Side-chain replacements in a minibinder against a cupin domain protein

The target is a Cupin type-2 domain-containing protein from Spirochaetota.

Target sequence: MDYSINENDVPWTPHPTGLDGVEMKKLRSKENGTFQESIALVKIERGALVPSHIHQKEDDNLYILAGSGKMKVADKLYELKKGVQITVPAGIQHEIFDITEELLIYDVFAPGTF

Starting binder sequence: QISSKKLGKYAANFAFYYGPRSLLILLVNNLGEEDGAEAFVRVMKVVDRMGEPKTPEERQALYDAIAAEIEAIRASR

This is the structural model for those sequences.
């Protein structure tokens, strides 16, 4: 078992939703570990939209590594920029929009979804 | 305005990746409350009939079927 992974060895792939301008790298999944979580990098192009949605069973934990945008979580609005951390509990509606600089997000889903 | 083709792809993927609540939200946000609610009922019938696609051909067929339902609602206005 290799406990380390370098993101440079992981290709960007289209997000499972097929949303334009949204790509992901799967860092930890069932395929390379027995982790209780799923871990990805998500890249969202300037001007793209992640429409409002809900994760039914998992918390969505985002840490913003780079870029600029906005995120609505329930009825609250947050600016996204380097260093911002957001936890979206299961069942809570959220949307990412007004992306003025490409977002790079460290994303952890608990429990795991992929 | 998002095309019926693109909305059909997103709706199919949202139904399976996020689930029916997110599908409803997506459809209402793009079509309005009345048409979105109607689209939700029609799309869920397609999803129930066709199931989760296991091949690229099944996936495209699902996208096309859902896009056709959305287009039919839009054309009826």
């Amino acid at each position: 078992m290799d406990y380390s992974i370098n993101e440079n060895d992981v290709p960007w792939t289209p997000h499972p939703t097929g949303l334009d301008g949204v790509e992901m790298k799967k860092l930890r999944s069932k395929e390379n570990g027995t982790f209780q979580e799923s871990i990805a990098l998500v890249k969202i192009e300037r001007g793209a939209l992640v429409p409002s949605h809900i994760h039914q069973k998992e918390d969505d934990n985002l840490y913003i590594l780079a870029g600029s945008g906005k995120m609505k979580v329930a009825d609250k609005l947050y600016e996204l920029k380097k260093g911002v951390q957001i936890t979206v509990p299961a069942g809570i509606q959220h949307e990412i929009f007004d992306i003025t600089e490409e977002l790079l997000i460290y994303d952890v889903f608990a429990p795991g979804t992929f | 305005q998002i095309s019926s083709k693109k909305l059909g792809k997103y709706a199919a993927n949202f139904a399976f990746y996020y689930g029916p609540r997110s599908l409803l939200i997506l459809l209402v946000n793009n079509l309005g409350e009345e048409d979105g609610a109607e689209a939700f009922v029609r799309v869920m019938k397609v999803v129930d009939r066709m199931g989760e696609p296991k091949t690229p051909e099944e996936r495209q067929a699902l996208y096309d079927a859902i896009a056709a339902e959305i287009e039919a609602i839009r054309a009826s206005r």

All structures and effects on binding described here were computed, and none has been tested by experiment.

The first candidate, F14L, was predicted to be severely damaging. In the parent sequence, F14 on the binder's first helix lay against target T17, L19 and P51, whereas with leucine no reliable binding arrangement emerged. Leucine is also hydrophobic, but it lacks the broad ring that may be needed to span these residues. F14 was retained.

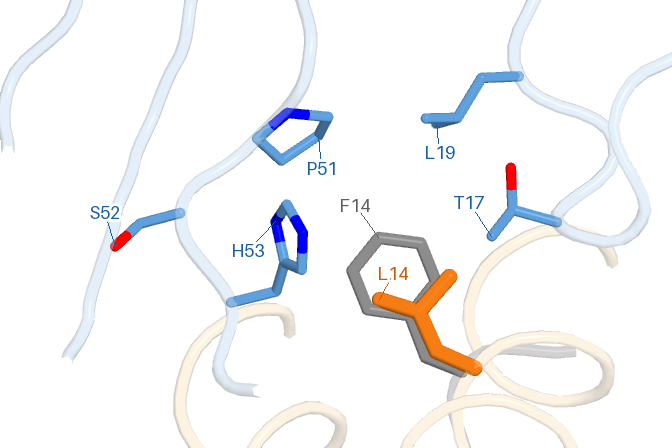
Binder F14L near target T17, L19 and P51, with the old side chain gray, the new one orange and target residues blue. In every panel, a dashed line is a polar contact in that particular model; the description keeps to bonds found in a majority of the models.

Y18Q/L26F was predicted to do heavy damage to binding. Binder Y18, on the first helix, had contacted target T17, H53 and H55 and hydrogen-bonded to H53, while L26, on the second, had rested on target P51. The candidate could not be placed on the target with confidence. Losing the tyrosine ring or crowding the proline could each be responsible, and both replacements were discarded.

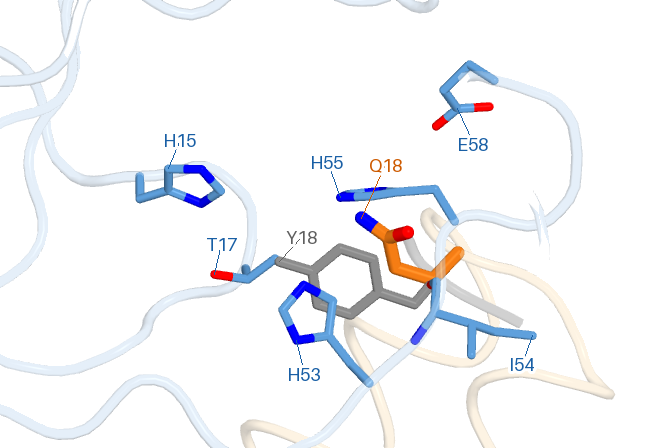
Binder Y18Q beside target T17, H53 and H55.

For R21S/S22I, in the second helix, the prediction was strongly damaging. Binder R21 had leaned on target I54, and S22 had touched target H53 while hydrogen-bonding to the backbone of I54. The modeled complex became uncertain. Serine offers little surface to cover I54, and isoleucine has no hydroxyl for a hydrogen bond, so either could have contributed. The parent sequence stayed as it was.

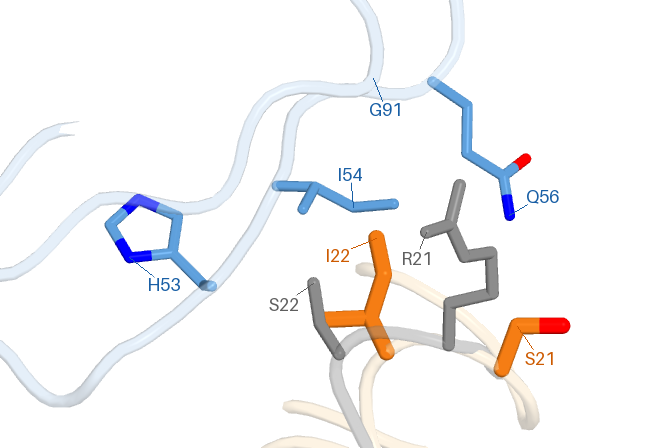
Binder R21S/S22I near target H53, I54 and Q56.

G36A/V46I was predicted to be tolerated, with essentially no change. Both positions lie in the binder's third helix, and neither made persistent contact with the target before or after. Adding a little nonpolar bulk away from the interface apparently mattered little, and the pair was not adopted.

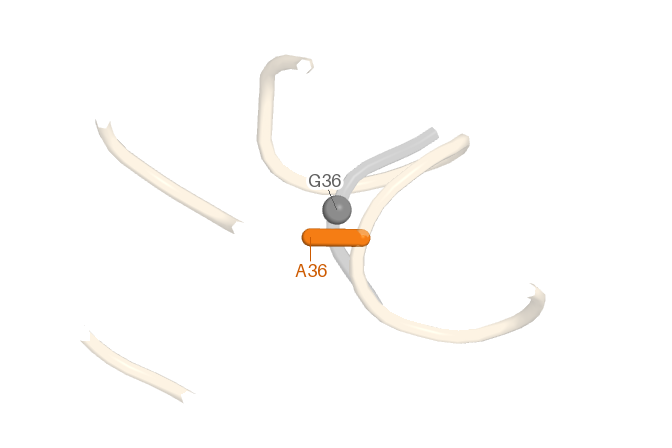
Binder G36A, with no target residue close enough to be drawn.

The candidate K9E/R21F was predicted to be damaging. Binder K9, on the first helix, had only grazed target G18 and D20, and glutamate made no lasting contact. F21 kept the contact with target I54 and also reached Q56. One possible explanation is that a negative charge at position 9 was unwelcome near the acidic D20, although the phenylalanine cannot be cleared of blame. Neither was kept.

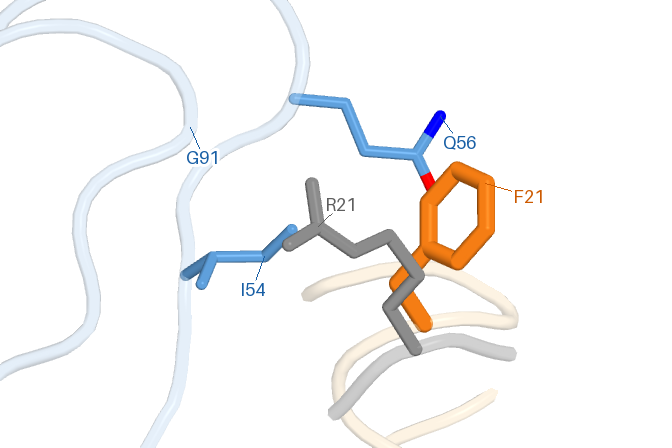
Binder R21F beside target I54 and Q56.

G19N/P20K was predicted to be advantageous. Binder G19, in the loop between the first two helices, had made no regular contact with the target. Asparagine there hydrogen-bonded to the backbone of target I54 and lay against Q56, a fitting role for a short amide beside an exposed loop. Position 20, at the start of the second helix, stayed off the interface. The new bond is a plausible source of the gain, but removing proline might also have mattered. This candidate became the parent sequence.

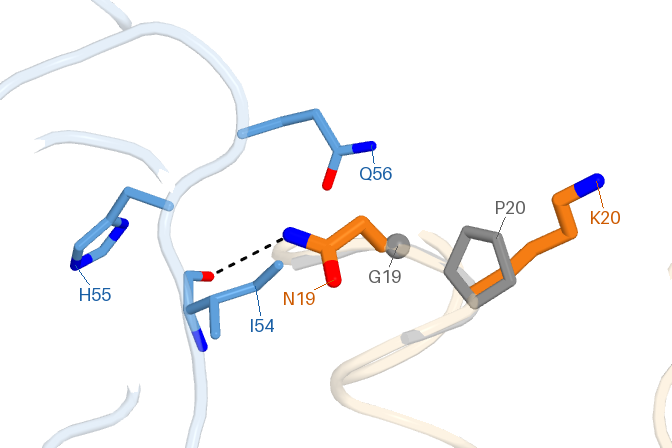
Binder G19N/P20K near target I54, H55 and Q56.

On that background, I2F was also predicted to be advantageous. Isoleucine in the binder's N-terminal loop had not engaged the target consistently, but phenylalanine settled against target L49 and P51. Its longer reach and flat face probably let it cover nonpolar surface next to the patch already occupied by binder F14 and L26. F2 was carried forward.

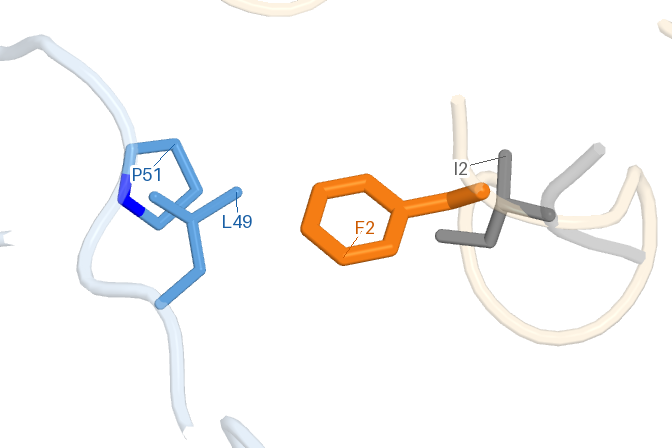
Binder I2F beside target L49 and P51.

A large, damaging effect was predicted for Y18F/S22I, which was set aside. The model gave no dependable placement, in contrast to the parent sequence, where binder Y18 hydrogen-bonded to target H53 and S22 to the backbone of target I54. The pair removed a hydroxyl from each position, which suggests that hydrophobic contact alone does not suit this stretch of the target. S22I had also appeared in an earlier severely damaging pair, so the cost of Y18F itself remained unknown.

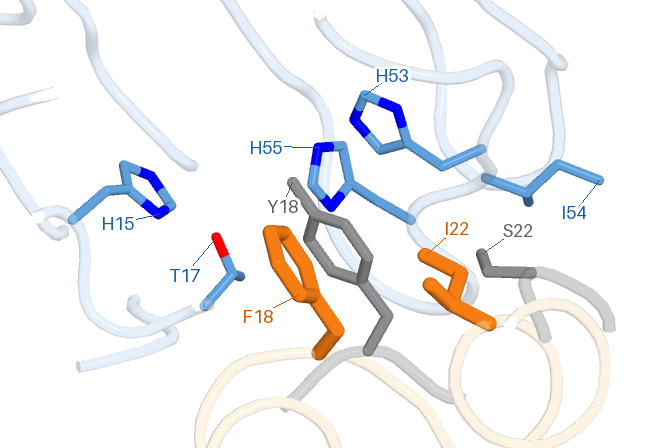
Binder Y18F/S22I near target T17, H53, I54 and H55.

K6N was predicted to be tolerated, leaving binding about the same. Binder K6, on the first helix, had formed a salt bridge with target D20, which the shorter, neutral asparagine only brushed. Salt bridges exposed to water often contribute little, and this one appeared dispensable. With no gain from the replacement, K6 stayed.

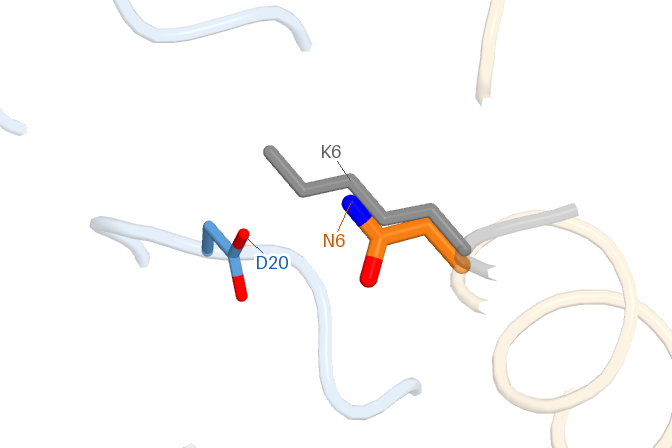
Binder K6N beside target D20.

The prediction for N29E/M50F was likewise that it would be tolerated, with no clear benefit. Binder N29, on the second helix, had made glancing contact with target S52, and glutamate only skimmed S52 and Q93. Position 50, in the third helix, remained away from the target. Neither replacement built a substantial interaction, and the parent sequence was unchanged.

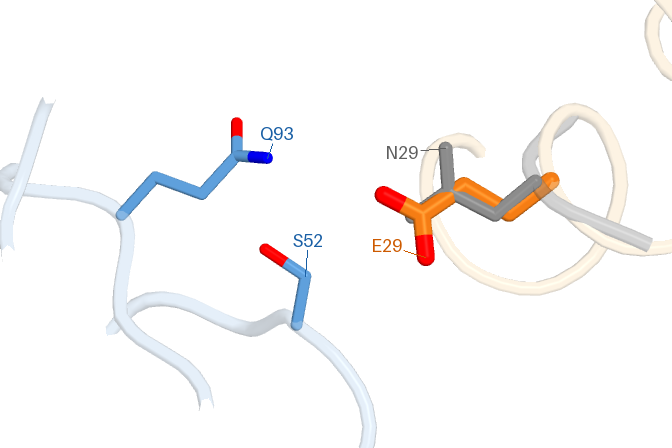
Binder N29E near target S52 and Q93.

R21E/V47L was predicted to be advantageous, and both replacements entered the parent sequence. Glutamate at binder position 21 lay against target I54 just as arginine had, while position 47, in the third helix, had no sustained target contact with either side chain. The contacts therefore do not explain the gain. Glutamate near a helix N-terminus can stabilize the helix, and leucine favors helices more than valine does, but neither replacement was tried alone.

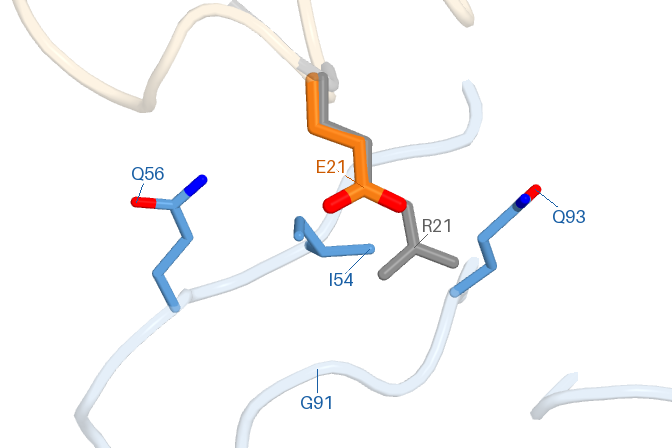
Binder R21E near target I54, Q56 and Q93.

Y10L was predicted to be damaging. In the parent sequence, Y10 on the binder's first helix covered target G18 and L19 and hydrogen-bonded to both the backbone and side chain of D20. Leucine kept only the L19 contact. Binder K9, which by then had a hydrogen bond to the G18 backbone and a salt bridge with D20, lost both. Tyrosine thus seemed to supply polar contacts of its own while supporting those of its neighbor, and it was retained.

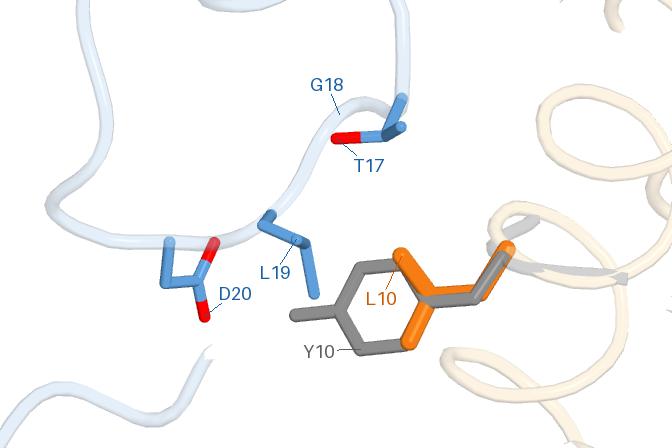
Binder Y10L beside target G18, L19 and D20.

With K6L/Y18H, the predicted effect was damaging, and the pair was dropped. Leucine at binder position 6 gave up the salt bridge and scarcely met target D20. Histidine at position 18 still touched target T17 and H53, but lost the H55 contact and the hydrogen bond to H53. Since K6N had shed the same salt bridge without evident cost, the shorter ring at position 18 is the likelier cause, though this was not isolated.

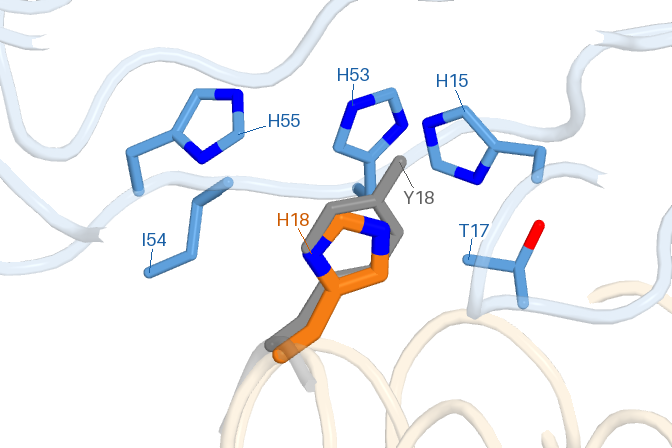
Binder Y18H near target T17, H53 and H55.

K9Y/Y17R, in the first helix, was predicted to be highly damaging. Tyrosine at binder position 9 lay on target G18 but reproduced neither the lysine's backbone hydrogen bond nor its salt bridge with D20. Binder Y17 had covered target H15, P16 and T17, and arginine no longer contacted H15. Binder Y10 also lost its G18 contact and its hydrogen bond to the D20 side chain. The damage may reflect loosening along this whole target loop, and neither replacement was kept.

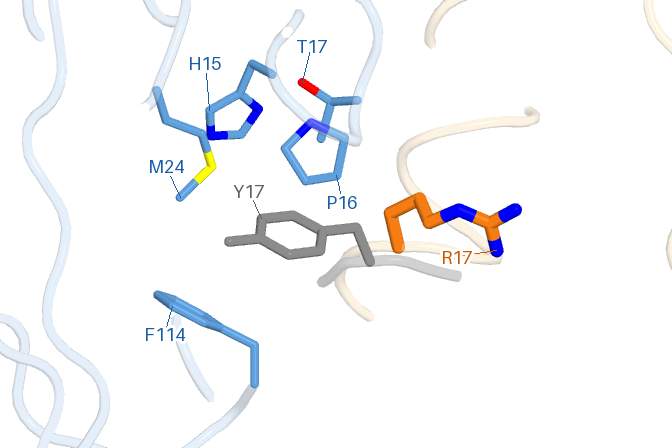
Binder Y17R beside target H15, P16 and T17.

F14S/Y17K was predicted to be very damaging as well. Serine at binder position 14 hardly reached target T17 and left L19 and P51 altogether, while lysine at position 17 kept P16 but lost H15 and T17. Small or flexible polar side chains presumably could not replace the broad surfaces of the rings. The result agreed with F14L, although the share due to Y17K was unresolved. Both aromatic residues stayed.

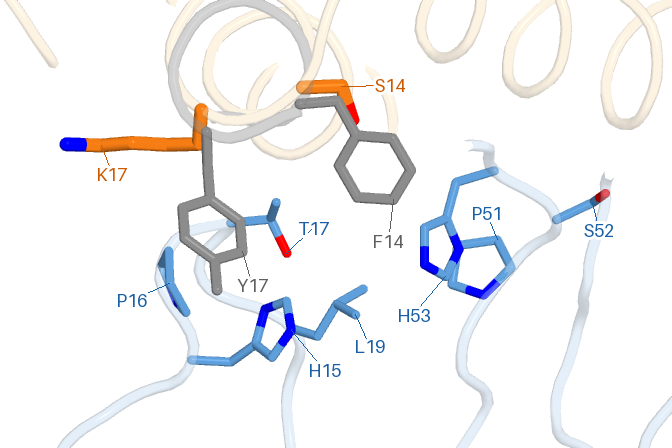
Binder F14S/Y17K near target H15, P16, T17, L19 and P51.

N19R was predicted to be damaging. Arginine in the binder's loop still contacted target Q56, but the hydrogen bond to the I54 backbone disappeared. Although arginine is a good hydrogen-bond donor, its length probably put the donor groups out of position. This supported a specific role for asparagine in the earlier G19N/P20K gain, and N19 was kept.

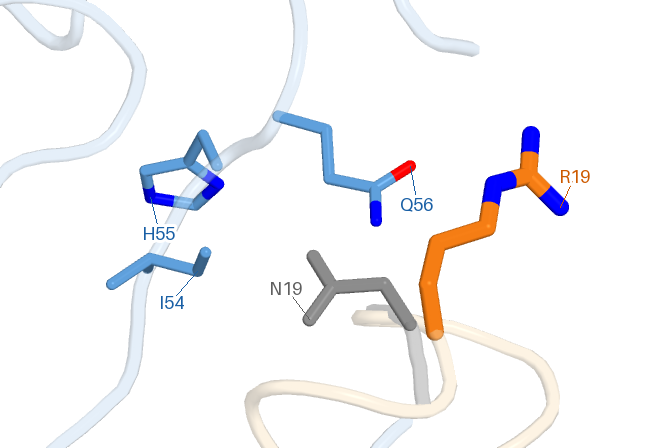
Binder N19R near target I54, H55 and Q56.

The best design carried I2F/G19N/P20K/R21E/V47L. It was predicted to bind far better than the starting sequence, with a confidently modeled interface.

Final binder sequence: QFSSKKLGKYAANFAFYYNKESLLILLVNNLGEEDGAEAFVRVMKVLDRMGEPKTPEERQALYDAIAAEIEAIRASR

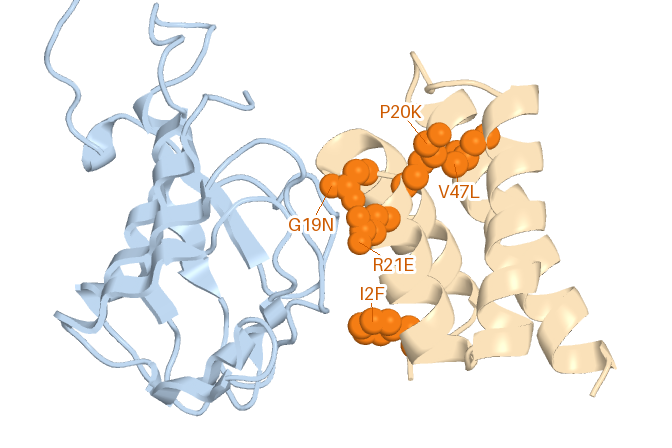
The whole final complex, with the target pale blue, the binder pale orange and side chains that differ from the start as orange spheres.

The predictions favor a binder that covers two target loop segments, H15 to D20 and L49 to Q56, with aromatic side chains and well-placed hydrogen bonds. The clearest evidence is for phenylalanine at binder position 14, bridging target T17, L19 and P51, and tyrosine at position 10, against target G18 to D20. Phenylalanine at position 2 adds nonpolar contact, which in the final model was with target P51. Binder Y17 over target H15 to T17, Y18 against target H53 and H55, and L26 on target P51 also appear worth keeping, though they were changed only in pairs.

For polar contacts, the models favor short side chains at the backbone of target I54, namely binder N19 and, less certainly, S22. Lysine at position 9 suits target G18 and D20, whereas the K6 salt bridge seems optional, and position 21 accommodates glutamate against target I54. Binder N13 at target T17 and I25 at target S52 and Q93 complete the interface but were never varied. The changes to avoid, on these predictions, are replacing the central aromatic rings with smaller or flexible side chains, lengthening N19, and giving up the hydrogen bonds to the target's loops in exchange for bulk.